# Fitting a helical minibinder to a Flavobacterium lipocalin-like protein

An isoleucine sits among glycines and a serine on one loop of our target, a lipocalin-like domain-containing protein from Flavobacterium. Several side chains of an 82-residue helical minibinder gather around it. Every structure and effect here is computational, with a model's prediction deciding each outcome in place of an assay.

Target sequence: MKTLKFITLLFIAVSLWSCNDTEGAPSDGSEEVLLGTWKMTKAYGGISGTVYNIPQGEIVWTFNIQANTLTVVNNHNPDGFDGSLASGTYTYQIVDAVGESPCRKTLVIDGSDFGCFSRTDTGLTISQVHTDGLMLDFVE

Starting binder: MERLRRAFRRFARRYPQYRKIAENARFLVEFVLRVRGLDDSPENIIAAIRALLRIYRRRGREGSEGYRLLRLFLREYERSLQ

Here is the predicted structure of the unmutated complex.
């Protein structure tokens, strides 16, 4: 009987904390969204553009959020998608979006604006929504 | 995002000339919902598409095929809710 009361109190506290935790918190723009190693799977050149399927492991992005660096390993065949960064290490920044945008923060890599970023069910998406530009899908 | 996916499938069946780029448009609308932390309620779908249309207009992209598709989709989707 005493253990049932403990379980009920714990469940209520978790529920309240979860509800309050989501109010006002941005779903985009957090550097934690980028943390990890990401295998590119698709690239899109806007709504009217070609869809490129990227074999897993050919293009890999790794964010080091302590150093604010992005390491790219790019072994993809240039006859396919050639819009990704070449292999190397880049400095990145998260900055306020300029102009009208669905997101508040954008990813800038080596001075180039890559746009909004968000976690998906299976990984990460990065999209230049504001220009109808490049959209990149990744899995972990 | 099953509601959004069904709506775009219905659209692509009705307008087969748009079938290829309708999938890209669905990905973009879904992304807008996700970055805003929104589900795919009808109100949220409409708001996301209207936000995209404003972005296109501000950038002078009203002549793009993507803009025309999004406008047509929005009209058809709103009619389907009546």

That isoleucine is the target's I47. Replacements are always in the binder, and the residues they touch belong to the target. Each mutant is compared with the parent sequence, the best design up to that point.

## I21D, N24Y, F31Y and V35N

The binder's loop residue I21 rests on I47. On helix 2, N24 touches Y44 and I47 and hydrogen-bonds to the I47 and G49 backbone. F31 covers C116, F117, T125, S127 and V129, while V35 meets P102 and C103.

Predicted affinity falls sharply, and no reliable pose emerges. Added polarity at three nonpolar contacts may be responsible, but the replacements cannot be separated.

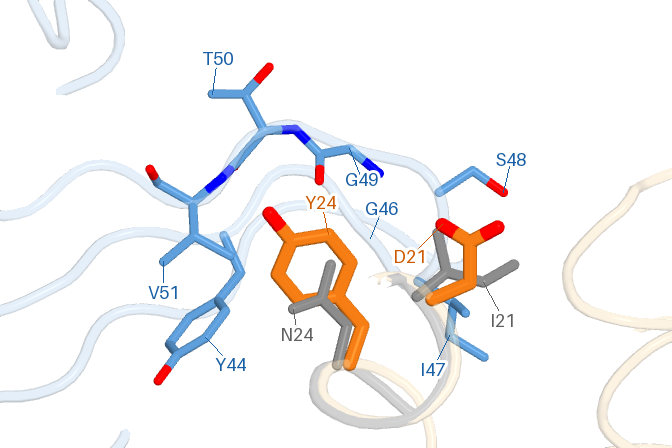
N24Y and I21D (old side chains gray, new orange) on the parent's pose, near target Y44, I47 and G49 (blue). Here and below, any dashes link polar atoms that lie close in one sampled model; the text follows the consensus of the predictions, so the two can differ.

## V35A and L52E

V35 lies against P102 and C103, and L52, on helix 3, grazes V129. The pair is predicted to be strongly unfavorable.

The binder shifts. A35 only brushes T50, while E52 hydrogen-bonds to S48 and the I47 backbone. These new bonds apparently cannot make up for what helix 2 loses, including contacts with Y44 and I47.

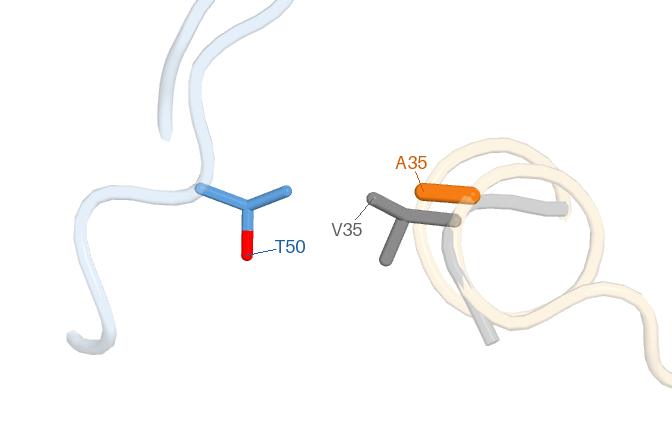
V35A near target T50, with the parent laid onto the mutant's pose.

## E65V

E65, on helix 4, makes only glancing contact with S48. The computed consequence for complex formation is a large loss, with no dependable pose. So slight a contact does not explain the result.

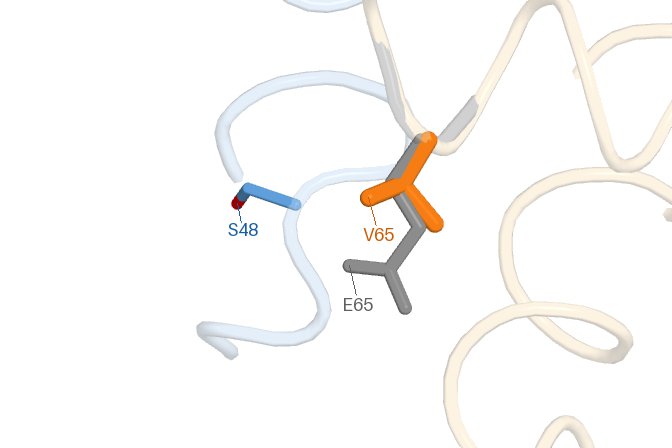
E65V beside target S48.

## L28Y

L28, on helix 2, sits against I47 and V129. In silico, tyrosine here should lower affinity greatly.

The model cannot place this mutant with confidence. A site between two aliphatic side chains probably suits leucine's size and nonpolar character better than a hydroxyl-bearing ring.

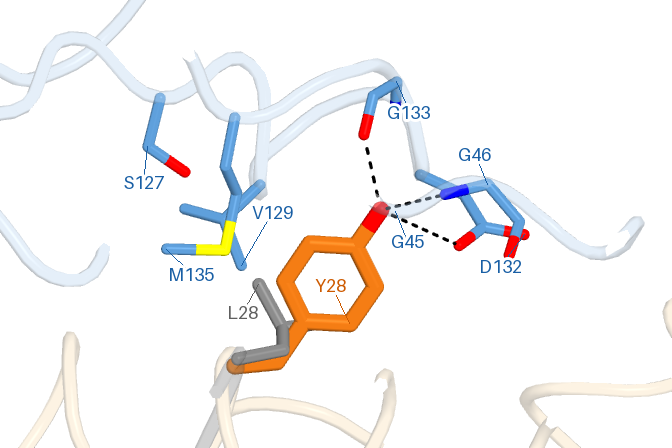
L28Y near target V129, D132 and M135.

## I21D, L28S, F31Y and I55L

I21 and L28 both touch I47, F31 covers the strand surface around C116, and I55, on helix 3, meets H130. Modelled association is heavily disfavored relative to the parent sequence.

The pose is unresolved. Aspartate and serine would strip nonpolar cover from I47, one possible cause among several.

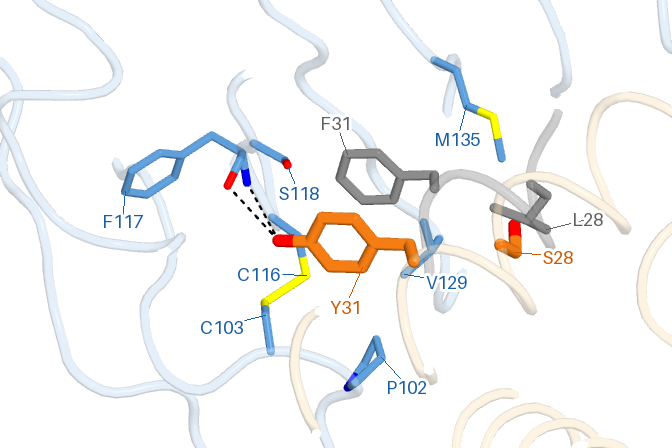
F31Y and L28S near target C116, F117, V129 and M135.

## N24Y, F31Y, V35R and I55L

N24 bonds to the I47 loop, F31 lies by C116, V35 meets P102, and I55 touches H130. The predicted interface is much less stable.

Again, no convincing pose appears. Tyrosine cannot copy asparagine's amide bonds, and arginine brings charge to a nonpolar contact, so either could contribute.

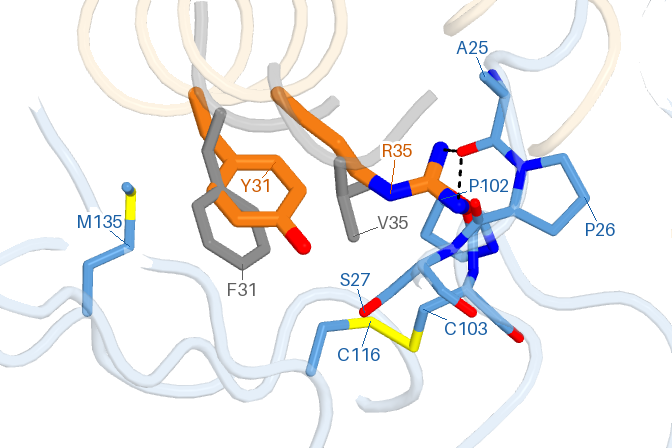
F31Y and V35R near target P102, C103 and C116.

## F27I, L28Q, F31Y and E65L

F27, on helix 2, leans on Y44 and M135. L28 touches I47 and V129, F31 lies by C116, and E65 skims S48. Computed affinity drops steeply.

The binding mode is uncertain. Every mutant with F31Y has fared badly, but always with other replacements, so its hydroxyl remains only a suspect.

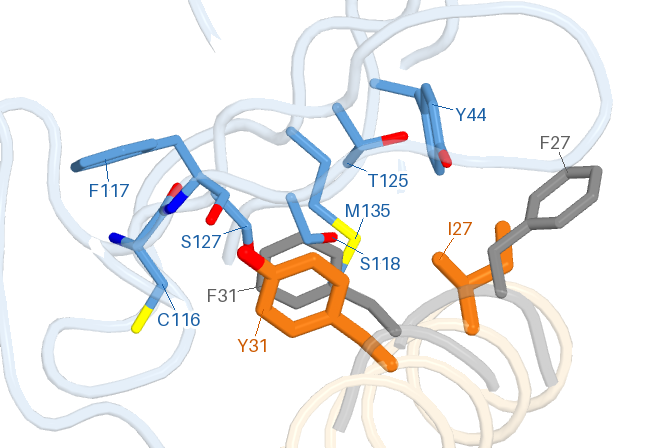
F31Y and F27I near target Y44, C116 and M135.

## F27M, F31V, V35K and L70V

F27 contacts Y44 and M135, F31 the surface around C116, and V35 both P102 and C103. L70 reaches I47 from helix 4. The model rates this set as highly unfavorable.

It offers no trustworthy pose. Shorter side chains at 31 and 70 may leave gaps, and lysine may suit P102 poorly.

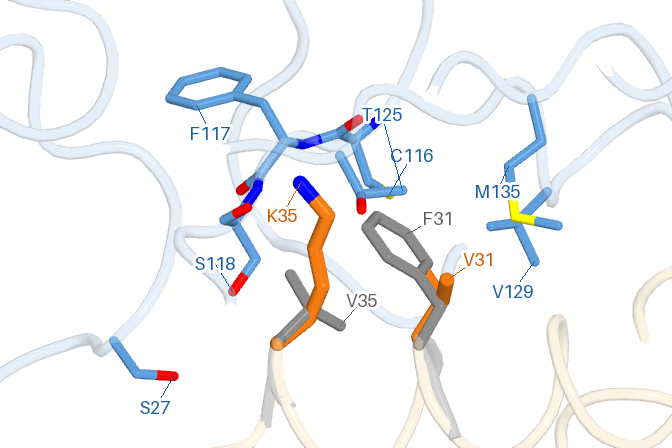
F31V and V35K on the parent's pose, near target S27, C116 and V129.

## I21V, F31V, L52V and R54I

I21 touches I47, F31 spans C116 to V129, and L52 grazes V129. R54, on helix 3, forms a salt bridge with E100. The prediction for complex formation is a major loss.

No pose is well supported. Three nonpolar side chains shrink and a charge pair becomes impossible, and any of these might matter.

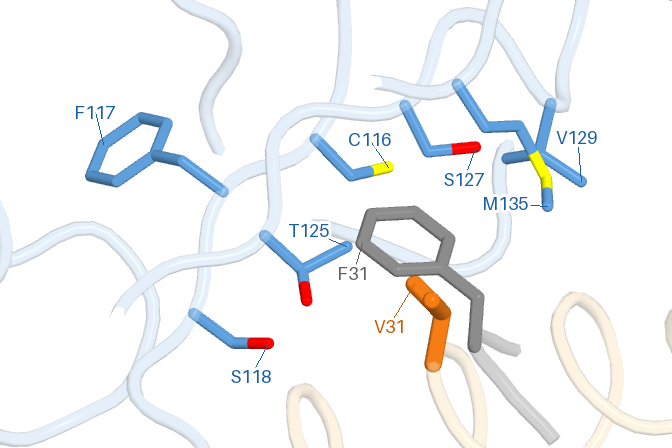
F31V near target C116, F117, T125 and V129.

## F27Q, I55M, Y56K and E78R

F27 rests on Y44 and M135, and I55 on H130. Y56, on helix 3, touches I47 and hydrogen-bonds to D132. E78, on helix 4, has no lasting contact. In silico, this combination should raise affinity, and it becomes the parent sequence.

Q27 hydrogen-bonds to K42 and Y44, while the binder's F31 picks up M135. M55 spreads across E100, P102, V129 and H130, K56 forms a salt bridge with D132, and R78 stays clear of the target. Better polar pairing is a plausible reason, though no replacement is tested alone.

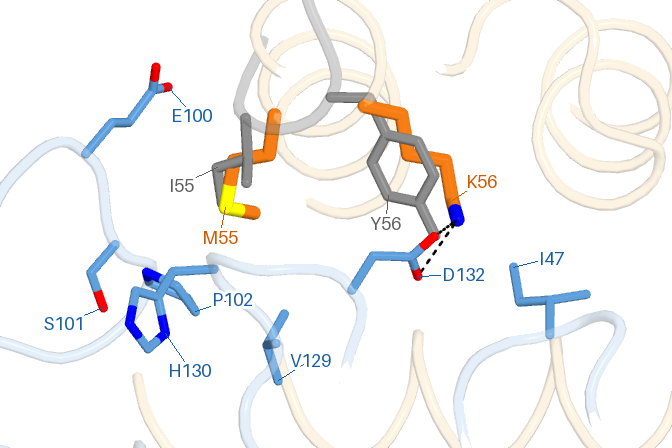
I55M and Y56K near target E100, P102, H130 and D132.

## I21L and E65Q

I21 lies on I47, and E65 just reaches S48. Predicted association is strongly disfavored against the new parent.

Neither new residue keeps a steady contact, and the binder's N24 and A25 also let go of I47. This loop may be sensitive to side-chain shape, but E65Q could equally contribute, given the result for E65V.

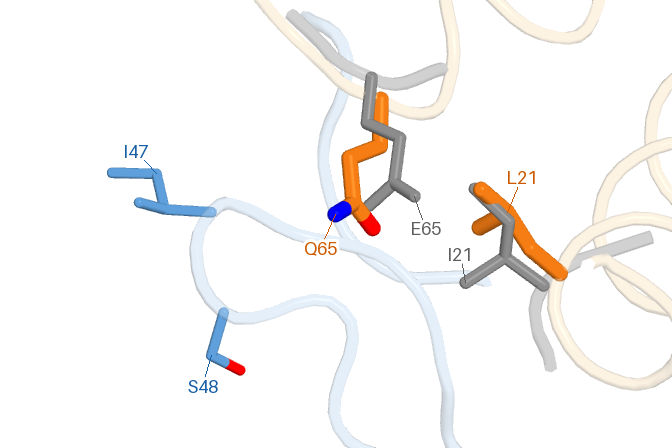
I21L and E65Q near target I47 and S48.

## I21R, A25G, R58H and L70A

I21, L70 and helix 2's A25 all touch I47. R58, on helix 3, now forms a salt bridge with E100. The modelled interface is far less stable.

The mutant finds no clear pose. It disturbs three contacts with I47 and gives up a dependable positive charge, so several causes are likely.

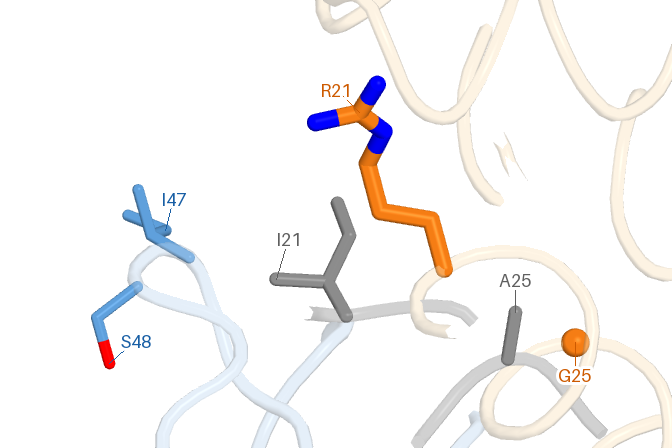
I21R and A25G near target I47 and S48.

## R34M and E65T

R34, on helix 2, touches T120 and pairs with D121, while E65 brushes S48. Predicted affinity decreases substantially.

M34 keeps T120 but cannot form the salt bridge, and T65 has no steady partner. The missing charge pair is a natural explanation, yet every mutant that replaces E65 has also done poorly.

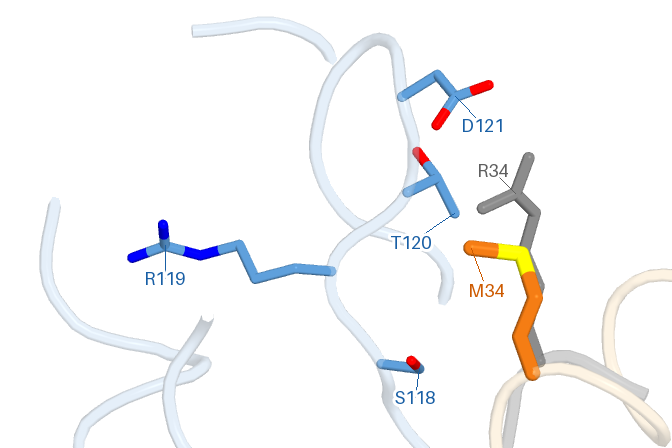
R34M near target T120 and D121.

## R58A

R58 lies along E100 and pairs with its carboxylate. Alanine is computed to be very unfavorable.

A58 has no steady contact, and a new one between the binder's M55 and target S101 does not compensate. This lone replacement suggests that the site needs a long, positive side chain.

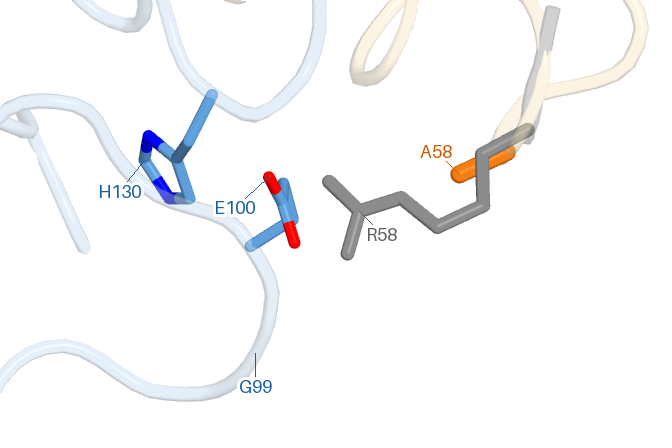
R58A near target E100 and H130.

## A51Q

A51, on helix 3, makes no persistent contact. The predicted consequence for complex formation is a gain, and Q51 is carried forward.

Glutamine reaches P102, although the binder's R36 loses its hydrogen bond to that proline's backbone. The longer side chain probably uses surface that alanine cannot reach.

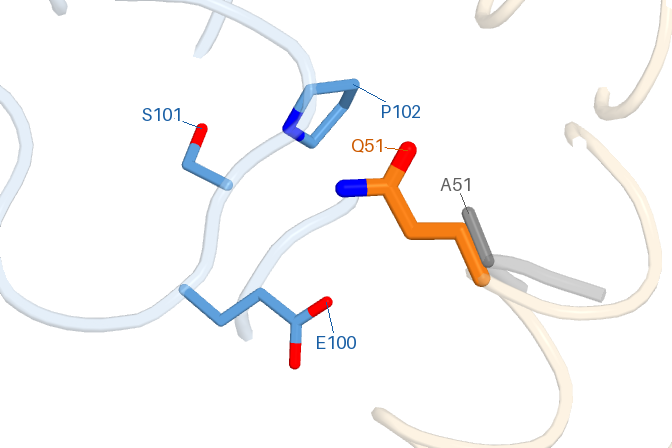
A51Q near target E100, S101 and P102.

## N24G and R59Y

N24 touches Y44 and I47 and hydrogen-bonds with both. R59, on helix 3, touches T131 and bonds to the H130 backbone. In silico, these replacements should lower affinity considerably.

G24 hardly reaches Y44, and Y59 lies on T131 and D132 without the hydrogen bond. Despite some new contacts elsewhere, the binder's I21 and A25 leave I47, and Q27 loses K42. Glycine may loosen this end of helix 2, though R59Y could share the blame.

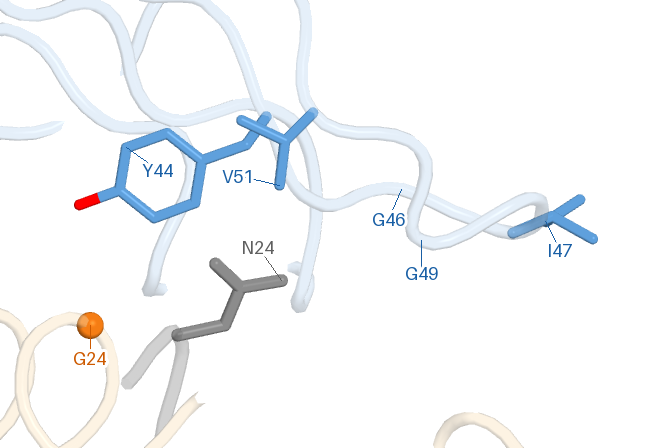
N24G near target Y44, I47 and G49.

## M55I and L72A

M55 touches E100 and P102 in this parent, while L72, on helix 4, has no stable contact. Modelled association is favored over the parent sequence, so both replacements are kept.

The restored I55 returns to H130, and A72 stays off the target. The binder's Q51 gains a hydrogen bond to the S101 backbone. Isoleucine may leave it more room, but an indirect effect of L72A cannot be excluded.

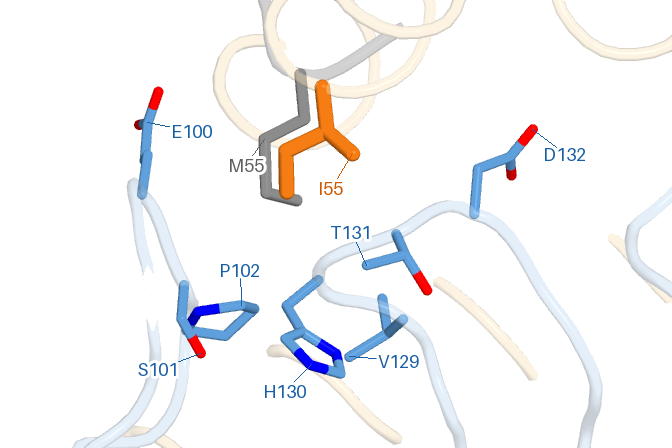
M55I near target E100, S101, P102 and H130.

## The resulting binder

The best design carries F27Q, A51Q, Y56K, L72A and E78R. It is predicted to bind far better than the start, with a confidently modelled interface.

Final binder: MERLRRAFRRFARRYPQYRKIAENARQLVEFVLRVRGLDDSPENIIAAIRQLLRIKRRRGREGSEGYRLLRAFLREYRRSLQ

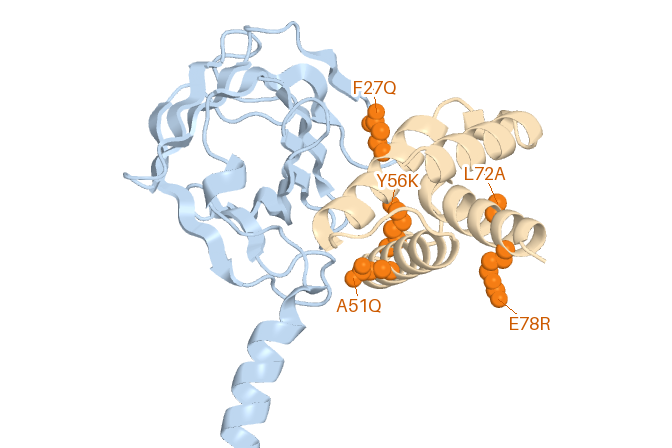
The final complex, with the target pale blue, the binder pale orange and side chains that differ from the start as orange spheres.

## What this target wants

The predictions favor nonpolar cover for the target's I47 from binder I21, A25, L28 and L70, with N24 bonding to the loop backbone. They also favor phenylalanine at binder position 31, over C116, V129 and M135, and compact nonpolar side chains, V32 and V35, against P102.

Around that core, the preferred binder offers positive charges to the target's acids: R34 to D121, R54 to E100, and K56 and R61 to D132. R58 stays by E100, in the end bonding to its backbone and that of H130, where I55 also rests. Glutamines suit binder position 27, facing K42 and Y44, and position 51, facing the E100–P102 loop.

The predictions argue most directly against tyrosine at 28, alanine at 58 and valine at 65, each tested alone. E65 is worth keeping even though its contacts do not show why. Shrinking the nonpolar core or adding charge to it also looks risky, although that evidence comes from combined replacements.